# Redesigning a nanobody against a lysophospholipid acyltransferase family protein

The binder covered a largely hydrophobic helical face, bordered by charged loops, on a lysophospholipid acyltransferase family protein from an Elusimicrobiota bacterium.

Target: MIDRFKIWLVVRVLWLYTYFVGLTSRVRWIGREFEQDLIRRKIPAIYAFWHGRQAMLLYYHKGKDISILISPSKDGEIVARIAACYGIPSVRGSSRKKPAEGLIRLVRVIKRGGHIAITPDGPLGPAQSVKQGVLYLAQALGVPILPLTSSYARKVVFKSWDRFNFPFPFNRAVVAYGSPIYVKKEEDFGRKTEELKQVLDNLTRQADDLVSAL

Starting nanobody: QVQLQESGGGLVQTGGSLRLSCKASGRDLKAYIIAWSRQAPGKQREFVASILWLLDSTYYSGSVKGRFTVSRDNAKETVYLQMNDLKPEDSAVYYCAAAHFMGGLFSEDDAKYWGRGTQVTVSS

In silico complex, binder last:
């Protein structure tokens, strides 16, 4: 009961904080037509972004059918509950006894026309290093990777492995999307890994430059 | 724990074929990437081919593309590496490895598991 209350309180505080940041901040959307085109054409996609750039993405994508992949950890439970407050579905990671359950659920989401969200540098990093699992998914399911990032004028950058960007209220933000990336059969995954990394890094640099220019 | 055991190595002449097996035990590996790597004496271990088990999503290094095929048998819990048109430069110890397709993202298992290897020797 006490641990459940602490979790409930943390979820409420973080949900209200992120909502307040969103309400009090002006956002500039870059490349949003790439996302809108996929949605209009009913093409399921894998939203991909660096782990350190995720802070407000739940707010900016609230109510969308984008299932986020979340670890089975205690911290993952907090993120899953915050996502639920924003109407965003989640797929919890599998236990050691059922290691395929999460992957099966992600496949089901895509097959029914939903979207998924993945951080390619994973929960353990290293930062801005693409784990090839996202490429295997895109290839196998025949769906594009939609790269995106966010940037904030006023923030704290944590000294964590992912250099997590934590934004303040009364802010300016950029949310930026890149062109969808397809992974064809016979594709060189080494080249595609580098391509995805470069797209995310360049998009993030562009977002940072734009938000700094006032 | 995941246990991986390679088998099927041996001596073969240039242009010949050989099929390696990687038997997986200890858990269901459907969400794992099973990868073949090889190491020749005095050289660094290099990637050969891989498969994401459940989805049959495969990837090959440029040096083996078109000659090698990776596949799996769910009933036998085994991943195969079919090696055709073998060349002397393919001689190496071949290792099977397994990791969850997103590491700790989907599960608490972020370890990479290795087999002990099987020797492949291609004679001129």
């Amino acid at each position: 009961m006490i641990d459940r209350f602490k979790i409930w309180l943390v979820v409420r505080v973080l949900w209200l904080y992120t909502y307040f940041v969103g309400l009090t901040s002006r956002v500039r959307w870059i490349g949003r037509e790439f996302e809108q085109d996929l949605i209009r054409r009913k093409i399921p996609a894998i939203y991909a972004f660096w782990h350190g750039r995720q802070a407000m993405l739940l707010y900016y994508h609230k109510g969308k059918d984008i299932s986020i992949l979340i670890s089975p950890s205690k911290d993952g439970e907090i993120v899953a509950r915050i996502a639920a407050c924003y109407g965003i579905p989640s797929v919890r990671g599998s236990s050691r006894k059922k290691p395929a359950e999460g992957l099966i659920r992600l496949v089901r989401v895509i097959k029914r026309g939903g979207h998924i969200a993945i951080t390619p540098d994973g929960p353990l990093g290293p930062a801005q290093s693409v784990k090839q699992g996202v490429l295997y998914l895109a290839q196998a399911l025949g769906v594009p990777i939609l790269p995106l990032t966010s940037s904030y004028a006023r923030k704290v950058v944590f000294k964590s492995w992912d250099r997590f960007n934590f934004p303040f209220p009364f802010n300016r933000a950029v949310v930026a999307y890149g062109s969808p990336i397809y992974v064809k059969k016979e594709e060189d995954f080494g080249r595609k890994t580098e391509e995805l990394k470069q797209v995310l890094d360049n998009l993030t640099r562009q977002a940072d430059d734009l938000v700094s220019a006032l | 724990q995941v246990q991986l055991q390679e088998s099927g190595g041996g001596l073969v002449q240039t242009g010949g074929s050989l099929r390696l097996s990687c038997k997986a035990s200890g858990r269901d590996l459907k969400a794992y990437i099973i990868a073949w790597s090889r190491q020749a004496p005095g050289k660094q271990r290099e990637f050969v081919a891989s498969i994401l088990w459940l989805l049959d999503s495969t990837y090959y290094s440029g040096s083996v593309k078109g000659r090698f095929t990776v596949s799996r048998d769910n009933a036998k819990e085994t991943v195969y590496l079919q090696m055709n048109d073998l060349k002397p430069e393919d001689s190496a110890v071949y290792y099977c490895a397994a990791a969850h397709f997103m590491g700790g993202l989907f599960s608490e298992d972020d370890a990479k598991y290795w087999g002990r290897g099987t020797q492949v020797t291609v004679s001129s």

Every structure and every effect on binding described here came from computation, not experiment. Numbering ran sequentially along each chain, with no antibody scheme. Each step changed the template, meaning the best binder so far.

## 1. K30→W + L105→K

Adding K30→W + L105→K was predicted to make binding far weaker. In CDR1, K30 had grazed target A100 and L103; in CDR3, L105 had rested on target P123. The variant could not be placed reliably on the target, so the cause stayed unclear. The starting design remained the template.

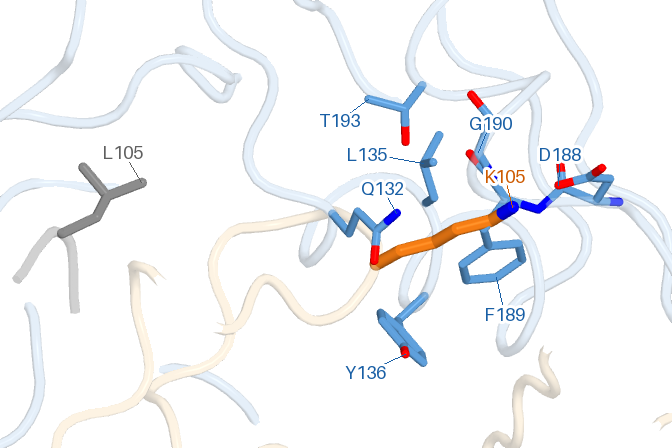
L105→K laid onto the earlier pose near target Q132, Y136 and F189, with the old side chain gray, the new one orange and target residues blue. Dashes in these pictures mark polar contacts in a single prediction; the text follows the consensus of the predictions, so the two can differ.

## 2. Y59→T

Relative to the template, Y59→T strengthened the predicted association. The CDR2 tyrosine had lain against target Y136, D188 and F189, hydrogen-bonding to D188. Threonine kept the F189 contact and bonded to the backbone of E187 instead, suggesting that a short hydroxyl side chain suited this loop. The variant became the template.

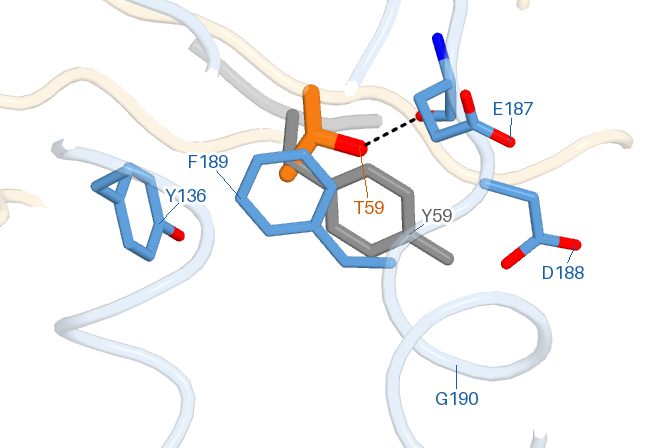
Y59→T beside target Y136, E187, D188 and F189.

## 3. L55→I

With L55→I, recognition of the target was expected to deteriorate. Leucine in CDR2 had bridged target V107 and A140, whereas isoleucine met L137 and A140. Both are hydrophobic, so the earlier branching of isoleucine probably fitted less well. The change was dropped.

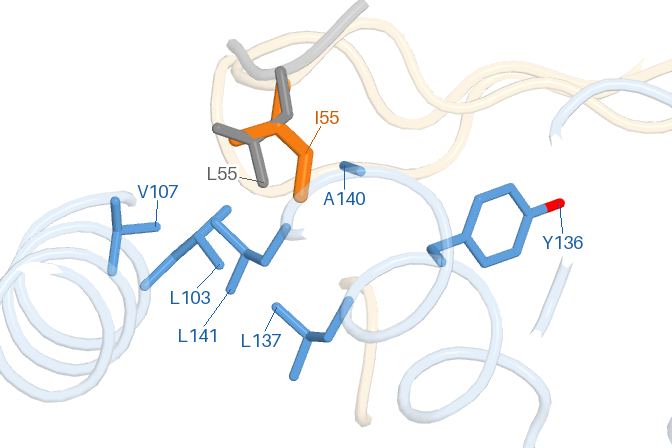
L55→I among target V107, L137 and A140.

## 4. H100→D

H100→D made the nanobody a poorer binder in the model. The CDR3 histidine had leaned on target P99 and hydrogen-bonded to its backbone. Aspartate, lacking both a ring and a donor, hardly reached it. The pose shifted, binder Y32 also left P99, and the template stood.

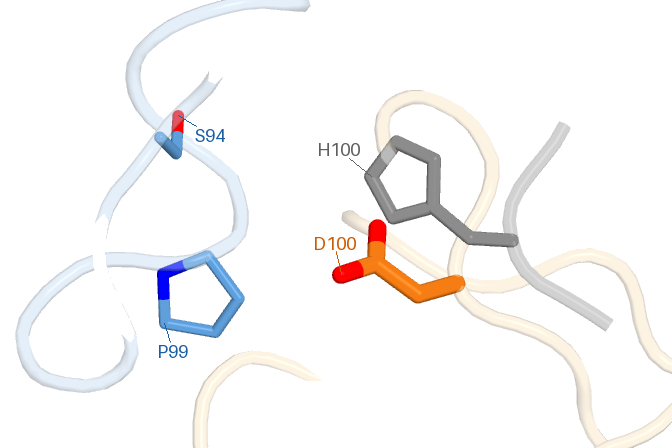
H100→D near target S94 and P99.

## 5. F101→I + G104→F + F106→L

For the F101→I + G104→F + F106→L variant, predicted affinity declined. In CDR3, I101 kept target L103 and L137 but lost G133, while L106 gave up the phenylalanine's backbone bond to target S94 and much of its packing. The new F104 reached target G133 and Y136, apparently without compensating in the shifted pose. Nothing was kept.

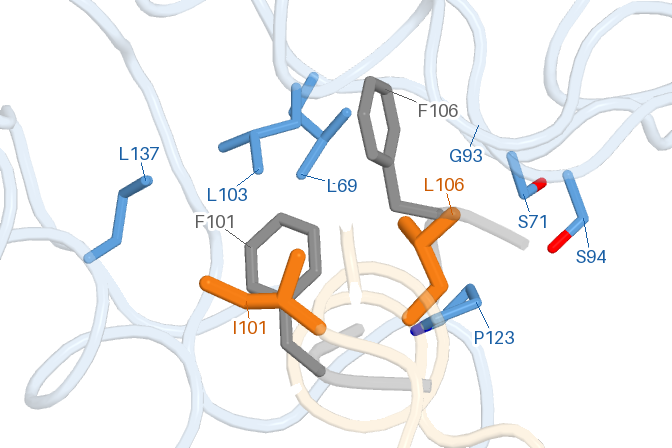
F106→L and F101→I with target L69, S71, S94, L103 and L137.

## 6. T59→L + L105→F + S107→R

Adding T59→L + L105→F + S107→R was expected to weaken binding. L59 touched target Y136 and F189 but could not bond to the E187 backbone. As the pose moved, position 105 traded target G122 and P123 for Q132 and G133, and R107 in CDR3 approached target K131. The lost bond and the like charges were both plausible costs. The template was retained.

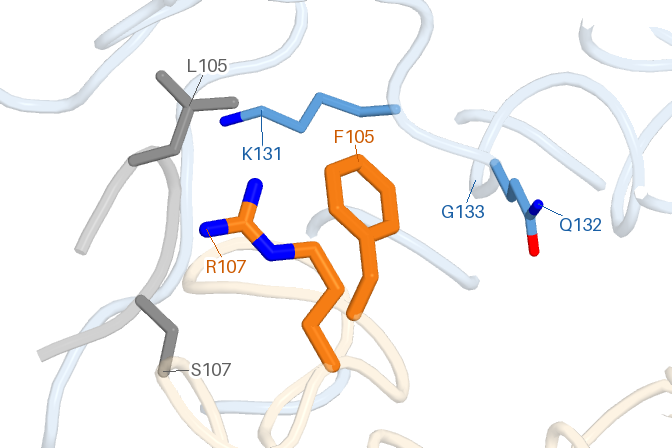
L105→F and S107→R near target K131, Q132 and G133, with the old binder laid onto the new pose.

## 7. I33→Y + L54→M

I33→Y + L54→M weakened the modelled association. Y33 in CDR1 sat against target Y136, as isoleucine had, and M54 in CDR2 added target I104 to the existing L103 contact. These contacts did not account for the decline. Neither change was carried forward.

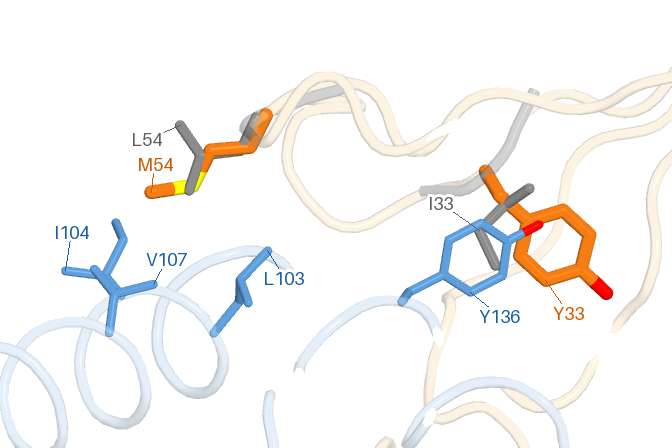
L54→M and I33→Y with target L103, I104 and Y136.

## 8. H100→Y

With H100→Y, recognition was predicted to worsen. Tyrosine preserved both the packing and the backbone bond at target P99, but binder Y32 lost P99, A31 lost target L103, and F106 lost its bond to target S94. Aspartate had caused the same CDR1 losses, so histidine may have fitted its neighbours best. It stayed.

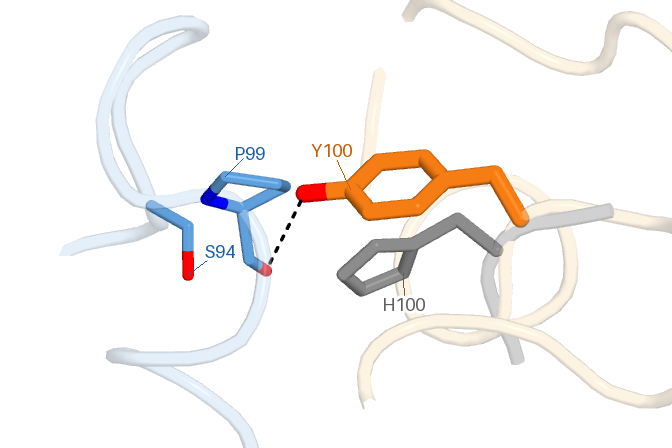
H100→Y beside target S94 and P99.

## 9. A31→G + F101→W + F106→H

Relative to the template, A31→G + F101→W + F106→H gave a better predicted binder. W101 added target L69 and L106 to the phenylalanine's L103, G133 and L137. H106 made no lasting contact, and G31 in CDR1 only brushed the helix that alanine had rested on. In the shifted pose, binder D28 bonded to the backbone of target A100.

The larger indole plausibly took over part of the patch vacated by F106, although no change was tested alone. This variant became the template.

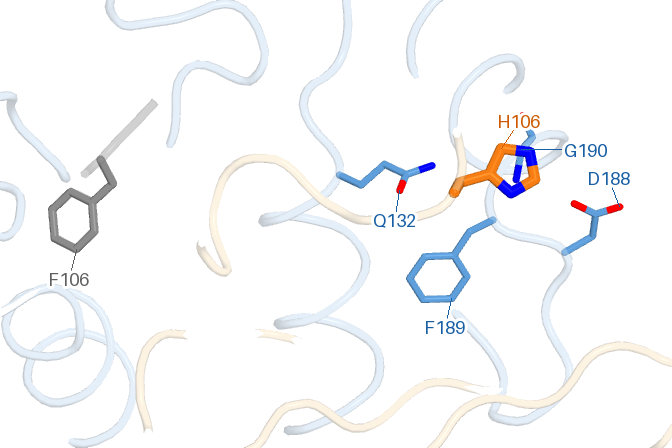
F106→H near target Q132, D188 and F189, with the old binder laid onto the new pose.

## 10. M102→L + H106→F

For the M102→L + H106→F variant, computed affinity held about steady. L102 in CDR3 skimmed the target, as methionine had. The restored F106 met target P72, G93 and S94 but did not regain L69 or L106, suggesting that it had little to add alongside W101. The template was unchanged.

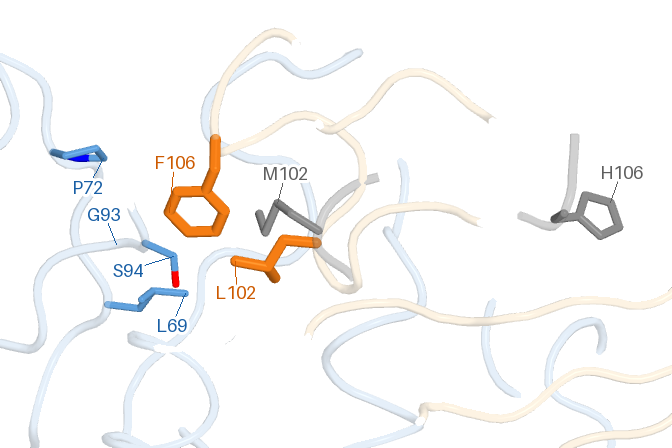
H106→F and M102→L near target L69, P72, G93 and S94, with the old binder laid onto the new pose.

## 11. W101→H + H106→I

Adding W101→H + H106→I was predicted to make binding much weaker. Of the tryptophan's partners, the smaller, more polar H101 retained only target L103. I106 found target L69, S71 and G93, but the pose shifted and binder D28 left target A100. An underfilled hydrophobic patch was the likely cost, and the pair was discarded.

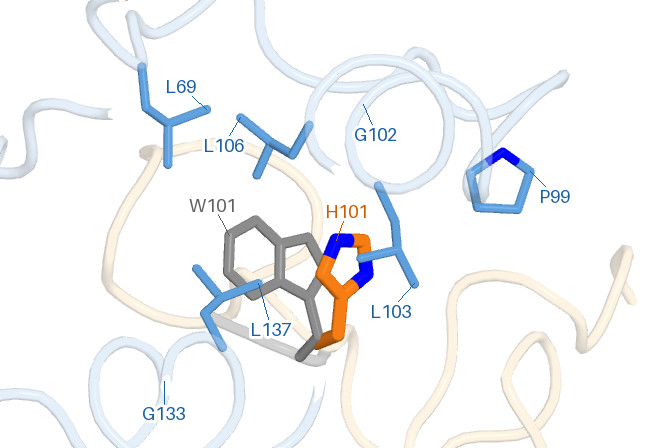
W101→H among target L69, L103, L106, G133 and L137.

## 12. S57→F + H106→L

S57→F + H106→L weakened the computed association. F57 in CDR2 packed against target Y136, Q139 and A140, where serine had made only glancing contact, and L106 reached target L69. However, the binder moved and W101 lost target G133, so the added bulk may have disturbed the fit. The template stood.

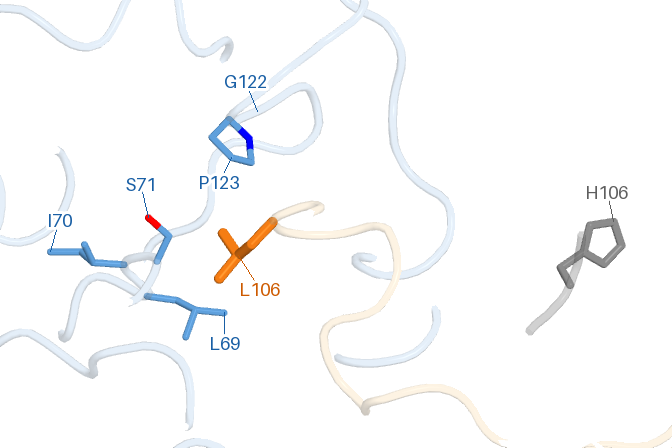
H106→L near target L69, I70 and S71, with the old binder laid onto the new pose.

## 13. W101→D + G103→D

With W101→D + G103→D, recognition was expected to deteriorate sharply. D101 abandoned the tryptophan's leucine partners and barely reached target G133. Position 103 in CDR3, previously brushing target K131, formed no stable contact, and the pose shifted. A short carboxylate was probably ill suited to the hydrophobic patch. Both changes were dropped.

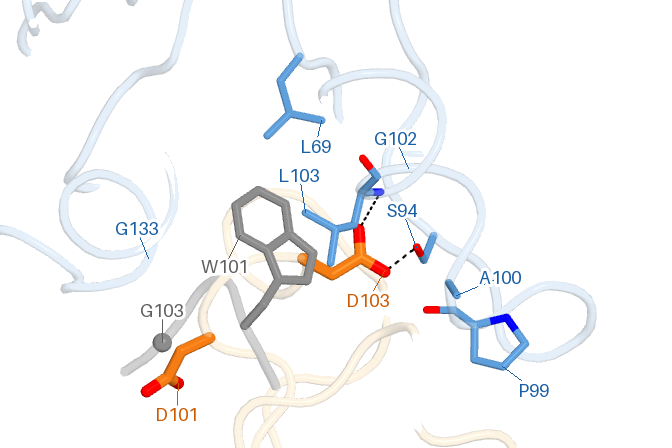
W101→D and G103→D with target L69, P99, L103 and G133.

## 14. K30→E + A111→P

K30→E + A111→P made the nanobody a better binder in the model. E30, like the lysine, only grazed the target helix around A100. P111 in CDR3 packed on target R96, where alanine had held no contact. Binder H100 moved its bond from the target's P99 backbone to that of S94, and binder L55 gained target L137.

Proline may have stiffened the loop, and glutamate may have suited the nearby basic R96–K98 stretch of the target, but their effects were not separated. The variant became the template.

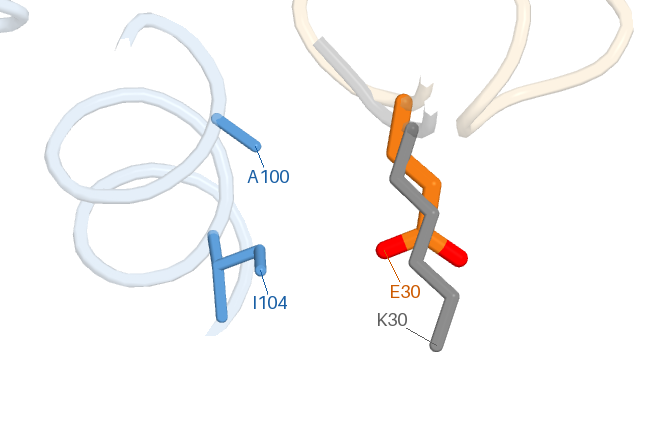
K30→E near target A100 and I104.

## 15. T58→L + W101→I + M102→W

For the T58→L + W101→I + M102→W variant, predicted affinity fell. L58 in CDR2 kept its backbone bond to target Q139. I101 held only target L103 and G133, while W102, replacing a methionine that touched target L69, covered much of the vacated patch. The hydrogen bonds from W101 to target S94 and P99 were gone, as was H100's to S94, suggesting that hydrophobic coverage alone was insufficient. The template was kept.

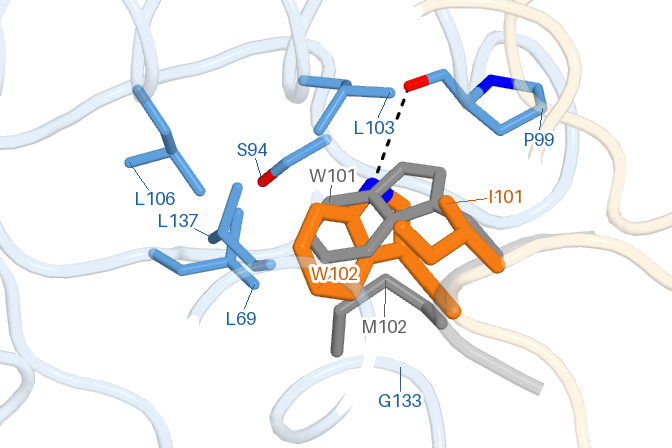
W101→I and M102→W among target L69, S94, P99, L103, L106 and L137.

## 16. Y32→W + L54→M

Adding Y32→W + L54→M was expected to weaken binding. W32 in CDR1 still lay on target P99 but lacked the tyrosine's hydrogen bond to the R96 backbone, a plausible cost. M54 reached target V107 as well as L103 and I104; as in step 7, its wider reach came with no overall gain. Neither change was kept.

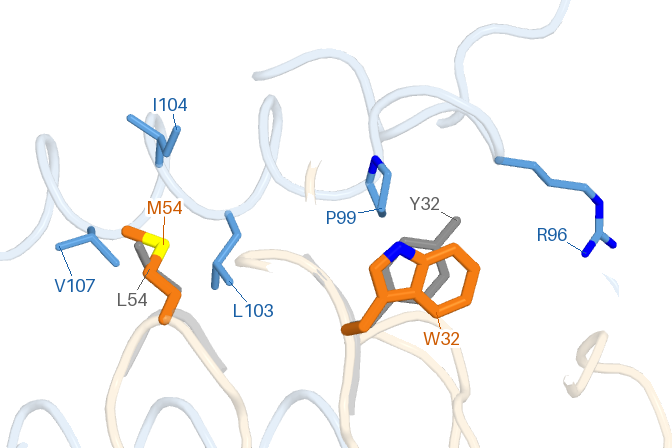
L54→M and Y32→W with target R96, P99, L103, I104 and V107.

## The final design and what the target wants

The best design came from step 14 and carried K30→E, A31→G, Y59→T, F101→W, F106→H and A111→P. It was predicted to bind far better than the start, with a confidently modelled interface.

Final nanobody: QVQLQESGGGLVQTGGSLRLSCKASGRDLEGYIIAWSRQAPGKQREFVASILWLLDSTTYSGSVKGRFTVSRDNAKETVYLQMNDLKPEDSAVYYCAAAHWMGGLHSEDDPKYWGRGTQVTVSS

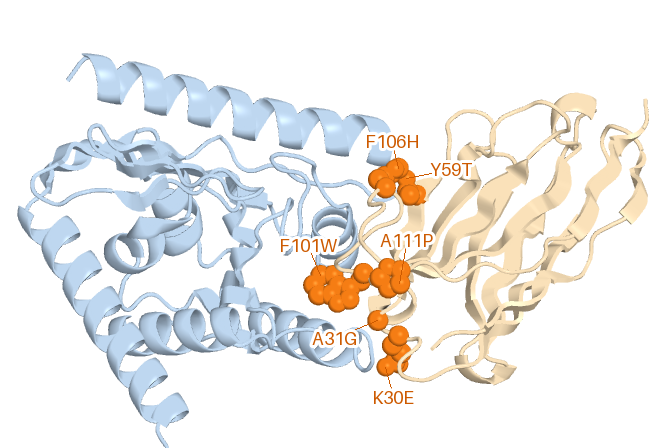
The final complex, with the target pale blue, the binder pale orange and side chains that differ from the start as orange spheres.

The predictions favored tryptophan at binder position 101, covering target L69, L103, L106 and L137 while hydrogen-bonding to S94 and the P99 backbone. Binder D28, Y32, H100 and P111 held the target's S94–A100 stretch through backbone-directed hydrogen bonds and close packing, and binder D110 formed a salt bridge with target K131.

Along the target helices, the models favored aliphatic side chains at binder I33, L52, L54 and L55. Small hydroxyl residues at binder 50, 57 and 59 suited target Y136 and the E187–F189 loop. Binder position 106 needed no steady contact once W101 was present.

The predictions argued against aspartate or tyrosine at binder 100 and isoleucine at 55. On the less direct evidence of combined changes, they also disfavored smaller or charged residues at 101, methionine at 54, extra bulk at 32, 33 or 57, and a positive charge near target K131.